A protein surface built from β-strands and loops poses an awkward chemical problem. Its nonpolar side chains lie among charged ones and exposed backbone groups, so a binder has to cover the former without stripping the latter of water and leaving them unpaired. Here the surface belonged to protein ApaG from Rhodospirillales, and the binder was a helical miniprotein of 83 residues.

Target sequence: MCDPNPAWRHCDQGRGPSFYRHVCQHHTIDDPLMSDDNTYVCVTRHIRVTVQPIYLADQSRPDGHHFVWAYRVCIANEGSSTVQLLQRTWHITNALGHTQHIHGDGVVGEQPVLEPGEEFNYTSGTPLDTPSGFMHGTYHMIETSSGEAFDITIPAFSLDSPHQNTKLH

Starting binder sequence: MKEFQKINQALGKAAKEDDREEAIKLSSQMKELAKEMGEEKMTKLLEELKEAYKNGASEEEIDRKFNRVEDQIDRVAVRLGGI

Predicted starting complex, target first:
């Protein structure tokens, strides 16, 4: 039965890693090789953005204040119009409140065109100088037939590590 | 790295649909691309995944080897990519 409570589909304001985990994923986990744990989702104009951050312990050096995550992104066009991703904007905040701003063309060197029902998956990464932080952002899109520009929300997600609440002795 | 991510998406779909012939083909394509890029660990993991499919390994063994490939793709993407 469809859930009539719209608060469950809220995708901004960043409440924490588990905010949308079960509400947004209860009907769409189709990939048996993908965990739905620690997954963040936001839908804008029928385009679903899903992010799964992954701490990379083997590329991190906690004693040198260098912490690295990968994040897997899926951008799925569940609408009826063909769209294209042109640019992305990221805001990356470490545990000290310092924010880095990134803006650039495409993702991983691509500006994918997504017909109705298509999706684009990619993985990228980010370092922080603290054991935790968070990211959020925007993909800047066009609707290809009309040329209308519009933005879609990248859900805020936590960058968590085993070191974020641990003091060295 | 773009070609890796596209082929990996197709491989995940083949695994989900239990299409072993397609999974073998895609694993082999990814392996050859990894070789051309000099990614020796990725090449080894993809050979192991391909052989697991060819030898009829259990679903659990396939999942484990696929996860190792996915983990390595994450690491290569971070090494080669930007944010």
């Amino acid at each position: 039965m469809c859930d009539p409570n719209p608060a469950w589909r809220h995708c901004d304001q960043g409440r924490g890693p588990s905010f949308y985990r079960h509400v947004c994923q209860h009907h769409t986990i189709d990939d048996p090789l993908m965990s739905d744990d620690n997954t963040y989702v936001c839908v804008t104009r029928h385009i679903r953005v899903t992010v799964q951050p992954i701490y990379l312990a083997d590329q991190s050096r906690p004693d040198g204040h260098h912490f690295v995550w990968a994040y897997r992104v899926c951008i799925a066009n569940e609408g009826s119009s063909t769209v294209q991703l042109l640019q992305r904007t990221w805001h990356i905040t470490n545990a000290l409140g310092h924010t880095q701003h990134i803006h650039g063309d495409g993702v991983v060197g691509e500006q994918p065109v997504l017909e109705p029902g298509e999706e684009f998956n990619y993985t990228s990464g980010t370092p922080l100088d603290t054991p935790s932080g968070f990211m959020h952002g925007t993909y800047h899109m066009i609707e290809t037939s009309s040329g209308e520009a519009f933005d879609i929300t990248i859900p805020a997600f936590s960058l968590d590590s085993p070191h974020q609440n641990t003091k060295l002795h | 790295m773009k070609e890796f991510q596209k082929i990996n998406q197709a491989l995940g779909k083949a695994a989900k649909e239990d299409d072993r012939e397609e999974a073998i083909k895609l694993s082999s394509q990814m392996k050859e691309l990894a070789k051309e890029m000099g990614e020796e660990k990725m090449t080894k993991l993809l050979e192991e995944l391909k052989e697991a499919y060819k030898n009829g390994a259990s679903e659990e063994e396939i999942d484990r080897k696929f996860n190792r490939v996915e983990d390595q793709i994450d690491r290569v993407a971070v090494r080669l990519g930007g944010i």

All structures and mutational effects came from calculations on the modelled interface, and none from experiment. Each candidate carried one binder mutation and was compared with the working design, meaning the best design up to that point. The starting binder could not be placed reliably on the target.

The first candidate carried p.Asp74Trp in helix 4, where the aspartate had no assignable partners. The mutation was predicted to be deleterious and was dropped. The tryptophan variant also lacked a dependable placement, so the effect of losing a charge could not be separated from that of adding a bulky ring.

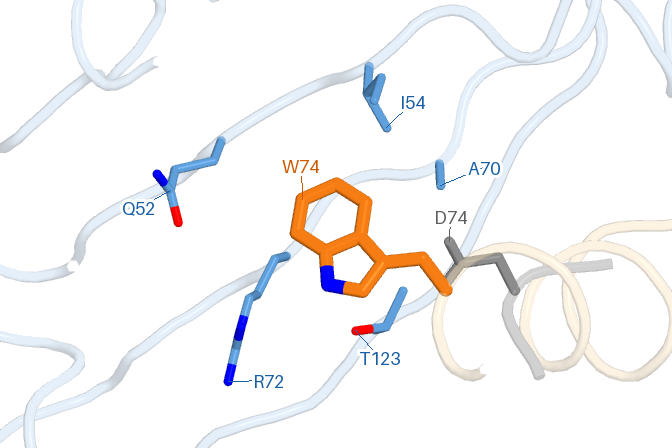
Binder mutation p.Asp74Trp, with the old side chain in gray, the new one in orange, and target residues Gln52, Ile54, Ala70, Arg72 and Thr123 in blue. The close-ups each come from a single predicted structure, whose polar contacts are dashed; the discussion ignores those that don't recur across predictions.

One turn further along, p.Ala77Tyr replaced a small residue whose contacts were likewise unknown. Predicted binding was reduced, and alanine stayed. The complex remained too uncertain to show whether the much larger tyrosine crowded anything.

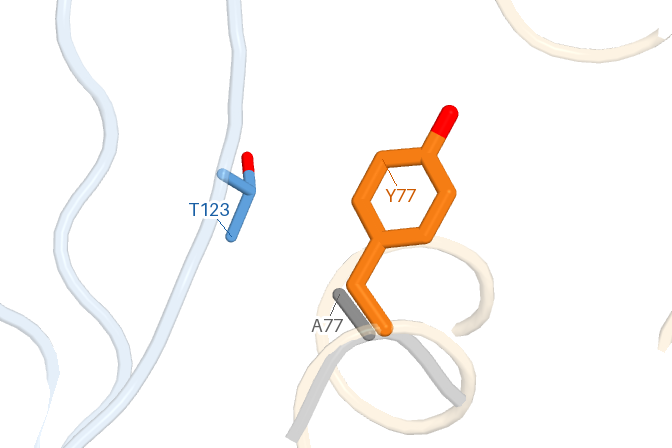
Binder mutation p.Ala77Tyr beside target Thr123.

In helix 1, p.Lys16Arg exchanged a lysine with no established partner for another positive residue. The mutation was predicted to be neutral and was not kept. The binder still had no well-defined position on the target.

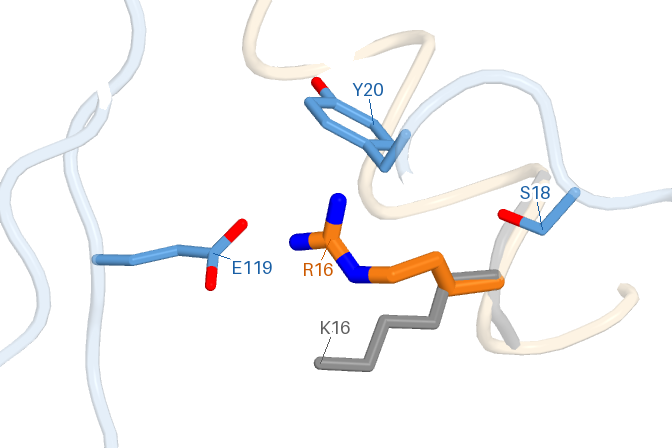
Binder mutation p.Lys16Arg near target Ser18, Tyr20 and Glu119, with the old binder laid onto the new pose.

The next candidate, p.Asp71Arg, reversed a charge in helix 4, at an aspartate whose surroundings on the target were unresolved. Predicted binding was unchanged, and aspartate was retained. With neither version docked convincingly, the result said little about which charge a formed interface would prefer.

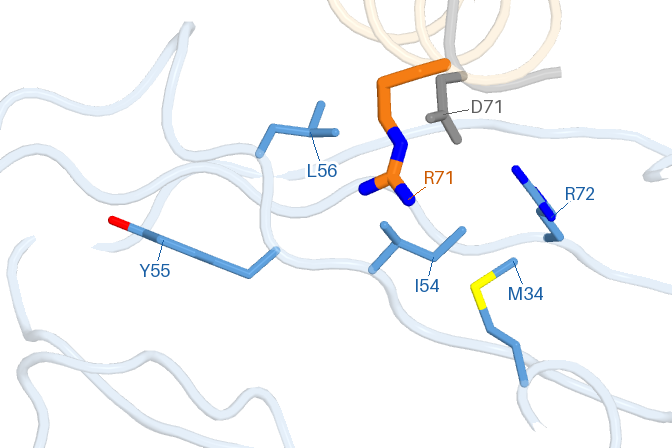
Binder mutation p.Asp71Arg with target Met34, Ile54, Tyr55, Leu56 and Arg72.

With p.Arg75Phe, an aromatic ring took the place of a helix 4 arginine whose contacts could not be read. This was predicted to be deleterious, and the candidate was set aside. Phenylalanine cannot form salt bridges, but the uncertain model gave no direct evidence of the cause.

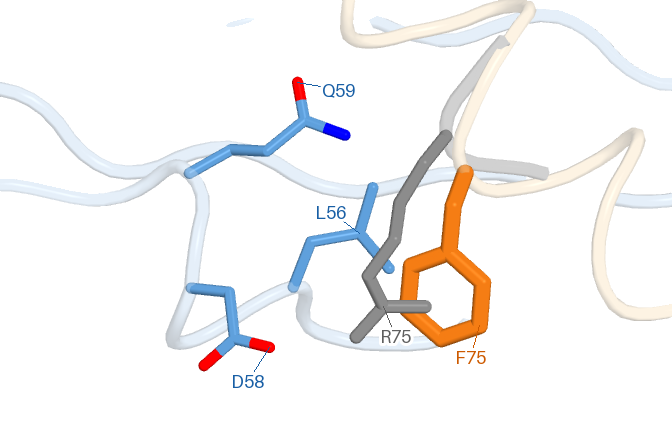
Binder mutation p.Arg75Phe with target Leu56, Asp58 and Gln59.

Also in helix 4, p.Val78Ser swapped a branched nonpolar residue, again without known partners, for a small polar one. Predicted binding was reduced, so valine remained. No trustworthy pose emerged, and a loss of nonpolar surface or helix stability could only be conjectured.

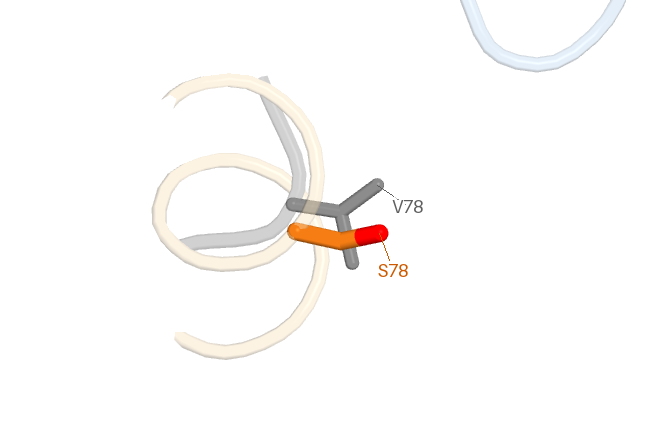
Binder mutation p.Val78Ser, with the old binder laid onto the new pose and no target residue near enough to draw.

Back in helix 1, p.Gln5Asn shortened an amide side chain by one methylene. The glutamine had no reliably modelled contacts. Predicted binding was improved, and this candidate became the working design. The binder could now be placed, with Asn5 grazing target Val108, Glu110, Phe120, Asn121 and Tyr122. The shorter amide may have let the helix sit more comfortably against this patch, although such light contacts did not establish a mechanism.

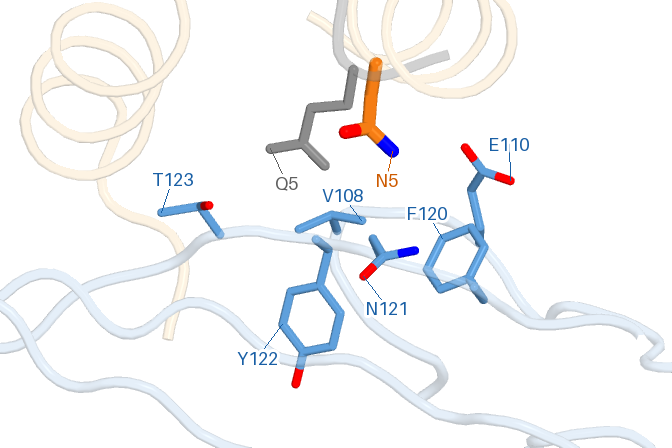
Binder mutation p.Gln5Asn among target Val108, Glu110, Phe120, Asn121, Tyr122 and Thr123.

At the binder's C-terminus, p.Ile83Pro altered a loop residue that had packed against target Ile102 and made backbone hydrogen bonds to target Arg88 and Ser124. The mutation was predicted to be strongly beneficial and was carried forward. Pro83 kept the bond to Arg88 and rested against target Ile92. The binder shifted, giving up both the bond from position 83 to Ser124 and a backbone hydrogen bond from its Arg75 to target Gln59. Proline restricts the backbone and presents a compact nonpolar ring, so a better-seated terminus plausibly outweighed those losses.

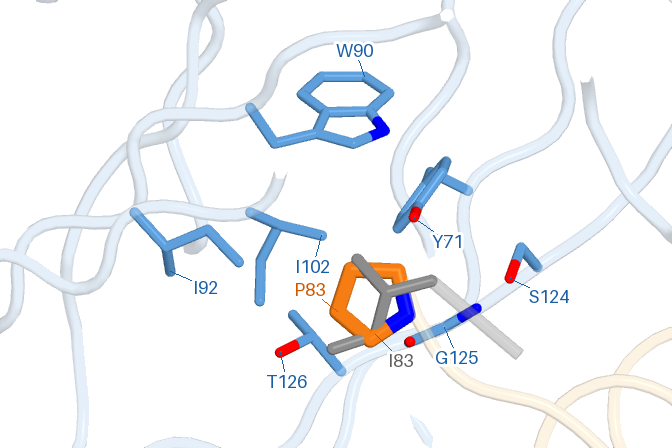
Binder mutation p.Ile83Pro with target Tyr71, Trp90, Ile92, Ile102, Ser124, Gly125 and Thr126.

On this new background, p.Lys16Arg came up again, with the lysine making no persistent target contact. Predicted binding was unchanged, and the working design stood. Arg16 lay against target Tyr20 and the binder moved, but the added contact apparently brought no net advantage.

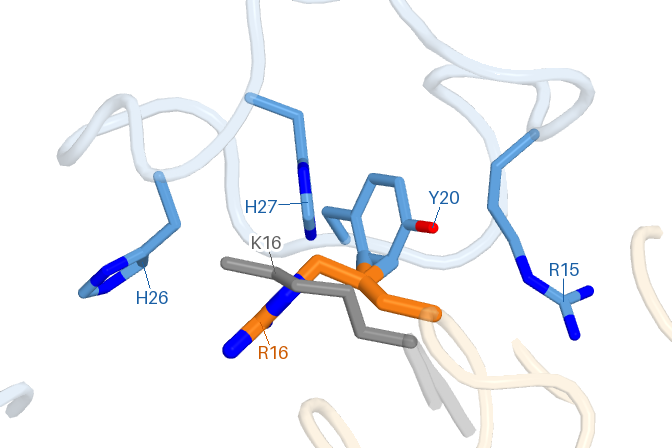
Binder mutation p.Lys16Arg with target Arg15, Tyr20, His26 and His27.

The following candidate, p.Glu70Asp, shortened an acidic side chain in helix 4 that had only brushed target Arg72. It was predicted to be beneficial and joined the two mutations already in the working design. Asp70 made marginal contact with target Tyr20 and Arg72, while the binder repositioned and its Val78 gained packing against target Val68. The benefit may therefore have been indirect, with the shorter acid allowing a better nonpolar fit two turns along the helix.

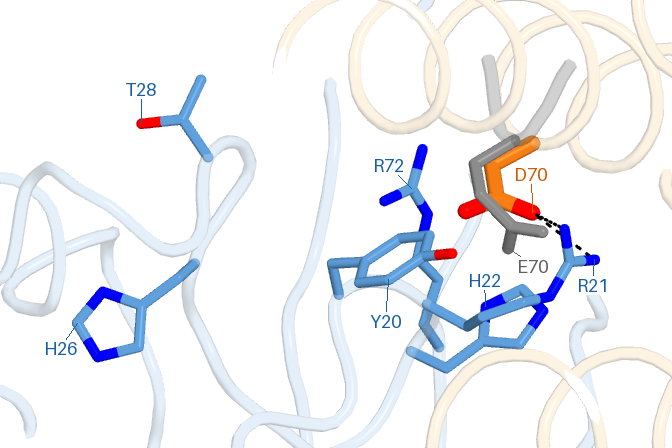
Binder mutation p.Glu70Asp with target Tyr20, Arg21, His22, His26, Thr28 and Arg72.

Earlier in helix 4, p.Phe66Met replaced a ring that had no lasting contact with the target. The mutation was predicted to be neutral and was not adopted. Methionine did not engage the target either, and one nonpolar side chain presumably substituted adequately for the other within the binder.

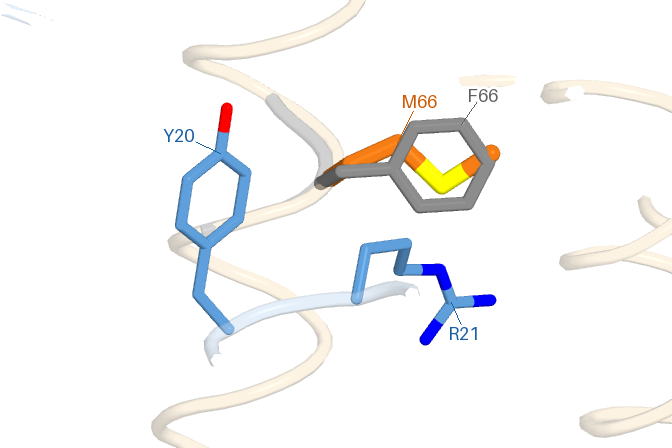
Binder mutation p.Phe66Met with target Tyr20 and Arg21.

In helix 1, p.Ala15Leu enlarged a residue that did not consistently touch the target. Predicted binding was greatly reduced, and the candidate was discarded. Leu15 found no stable partner, although binder Met1 gained packing against target Val108. These contacts did not explain so large a loss. One possibility was that leucine disturbed the fit between the binder's own helices.

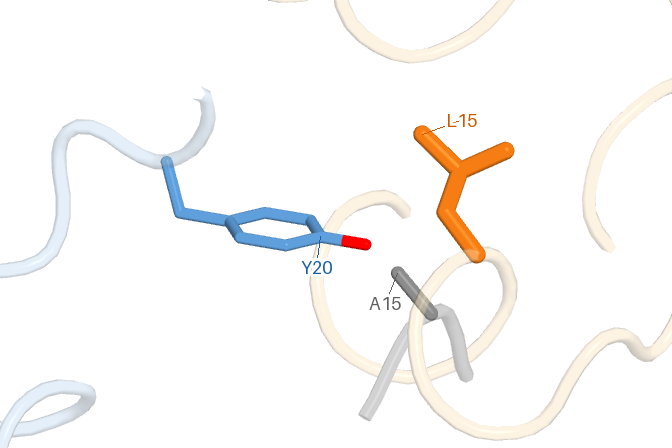
Binder mutation p.Ala15Leu near target Tyr20.

The mutation p.Asn8Glu put a negative charge on helix 1, where asparagine had no regular target partner. It was predicted to be deleterious and was not retained. Glu8 formed no lasting salt bridge or other target contact, leaving the loss without a clear explanation at the interface.

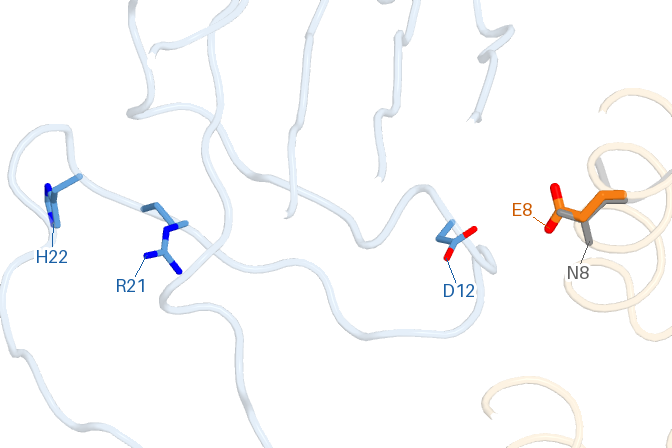
Binder mutation p.Asn8Glu with target Asp12, Arg21 and His22.

Next, p.Phe66Tyr added a hydroxyl to the helix 4 phenylalanine, which had no sustained target contact. Predicted binding was reduced, and phenylalanine was kept. Tyr66 was similarly unengaged, but the binder changed position. Since methionine had been tolerated, this site may have needed nonpolar character more than an aromatic ring.

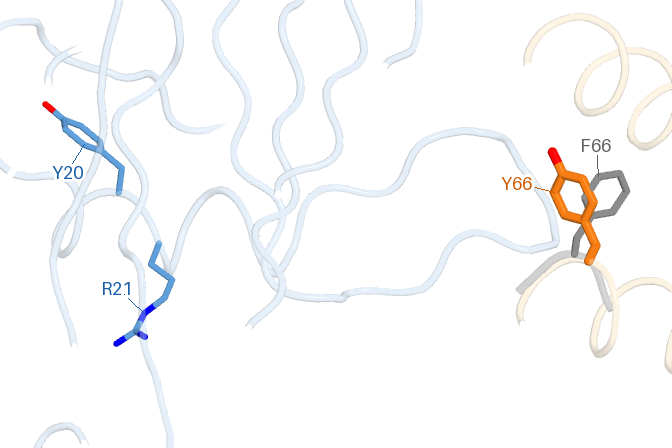
Binder mutation p.Phe66Tyr with target Tyr20 and Arg21.

The p.Lys16Arg mutation then recurred, now alongside Asp70, with Lys16 still lacking a stable partner. It was once more predicted to be neutral, and lysine stayed. This time Arg16 formed a salt bridge with target Glu119, while binder Arg75 lost its packing against target Leu56. The two changes may have offset each other, but neutrality on three backgrounds suggested more simply that either basic residue served equally well.

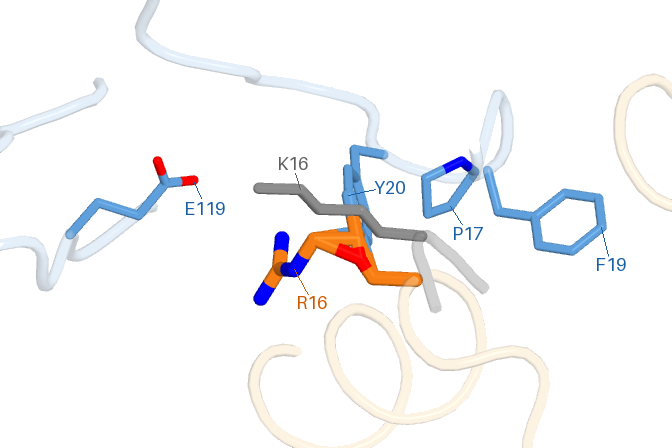
Binder mutation p.Lys16Arg with target Pro17, Phe19, Tyr20 and Glu119.

Near the beginning of helix 4, p.Glu60His replaced an acid that made no persistent contact with ApaG. Predicted binding was unchanged, and the mutation was left out. His60 made none either, as would be expected of a position outside the interface.

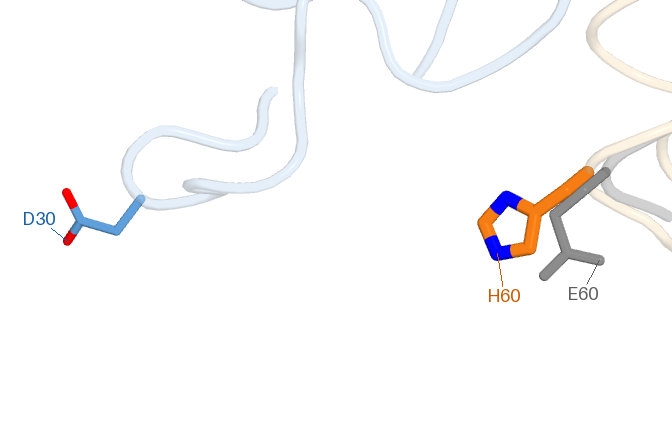
Binder mutation p.Glu60His with target Asp30.

The candidate p.Arg75His changed a helix 4 residue that had lain against target Leu56 and Gln59 and formed a salt bridge with target Asp58. The mutation was predicted to be strongly deleterious and was rejected. His75 preserved the packing and made a backbone hydrogen bond to Gln59, but the salt bridge was gone. Elsewhere, binder Lys2 and Lys16 gained packing against target Gly109 and Tyr20, respectively, and binder Asn5 gained a hydrogen bond to target Glu110. Histidine is shorter than arginine and mostly uncharged at neutral pH, so the missing ion pair was the likeliest cause. The earlier loss with uncharged phenylalanine was consistent with this reading.

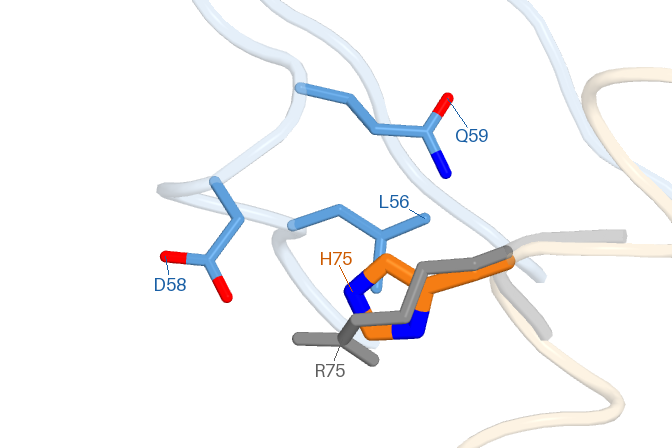
Binder mutation p.Arg75His with target Leu56, Asp58 and Gln59.

With p.Asn8Leu, the helix 1 asparagine, still without a regular target partner, became nonpolar. Predicted binding was reduced, and asparagine remained. Leu8 leaned on target Tyr20 and binder Asp70 gained a hydrogen bond to target Ser18, but binder Arg75 no longer packed against target Leu56. That trade may have been unfavorable. Because glutamate had also been deleterious here, the position might instead have suited a small, neutral, polar residue for reasons the contacts did not reveal.

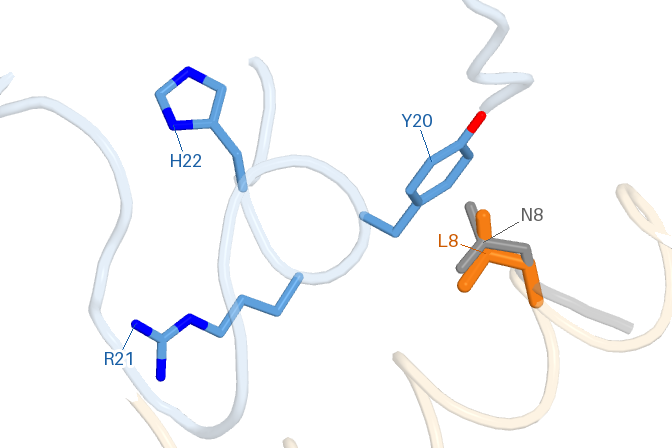
Binder mutation p.Asn8Leu with target Tyr20, Arg21 and His22.

The best design overall combined p.Gln5Asn, p.Glu70Asp and p.Ile83Pro. Its predicted binding was greatly improved over the start, and its interface was modelled with confidence.

Final binder sequence: MKEFNKINQALGKAAKEDDREEAIKLSSQMKELAKEMGEEKMTKLLEELKEAYKNGASEEEIDRKFNRVDDQIDRVAVRLGGP

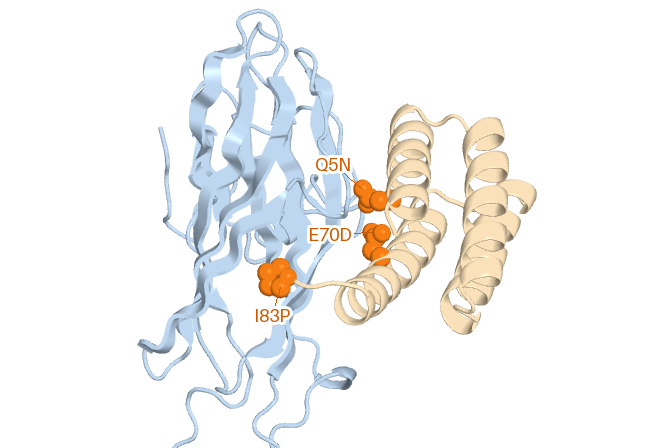
The whole final complex, with the target in pale blue, the binder in pale orange, and the side chains that differ from the start as orange spheres.

Taken together, the predictions favored a binder that laid small nonpolar residues of helix 4 on the target's strands and flanked them with complementary charges. Binder Val78 covered target Leu56, Val68 and Ala70, and binder Ala77 met target Thr123. Position 75 called for a long, positive side chain able to reach target Asp58 while lying along Leu56 and Gln59. Binder Asp71 and Asp74 paired with target Arg72. Positions 71, 74, 77 and 78 were mutated only before a reliable pose existed, so their preferences were less certain, particularly at 71, where charge reversal had been neutral.

At the C-terminus, the predictions favored proline at 83, nestled among target Trp90, Ile92, Ile102 and Thr126, with backbone hydrogen bonds from Pro83 to target Arg88 and from binder Gly82 to target Ser124. On helix 1, Asn5 and Gln9 hydrogen-bonded to the backbone of target Asn121, Gln9 also lay against target Phe120, and binder Lys2 and Lys6 rested on target Glu110. The shorter amide was preferred at binder position 5, as was the shorter acid at 70.

The binder changes to avoid, by these predictions, were loss of the positive charge at 75, added bulk at 15, large aromatics at 74 or 77, serine at 78, tyrosine at 66, and glutamate or leucine at 8. Extra contacts from position 16 brought no predicted gain. What the models favored for ApaG was compact side chains that appeared to seat the binder well, with the ion pair to target Asp58 left intact.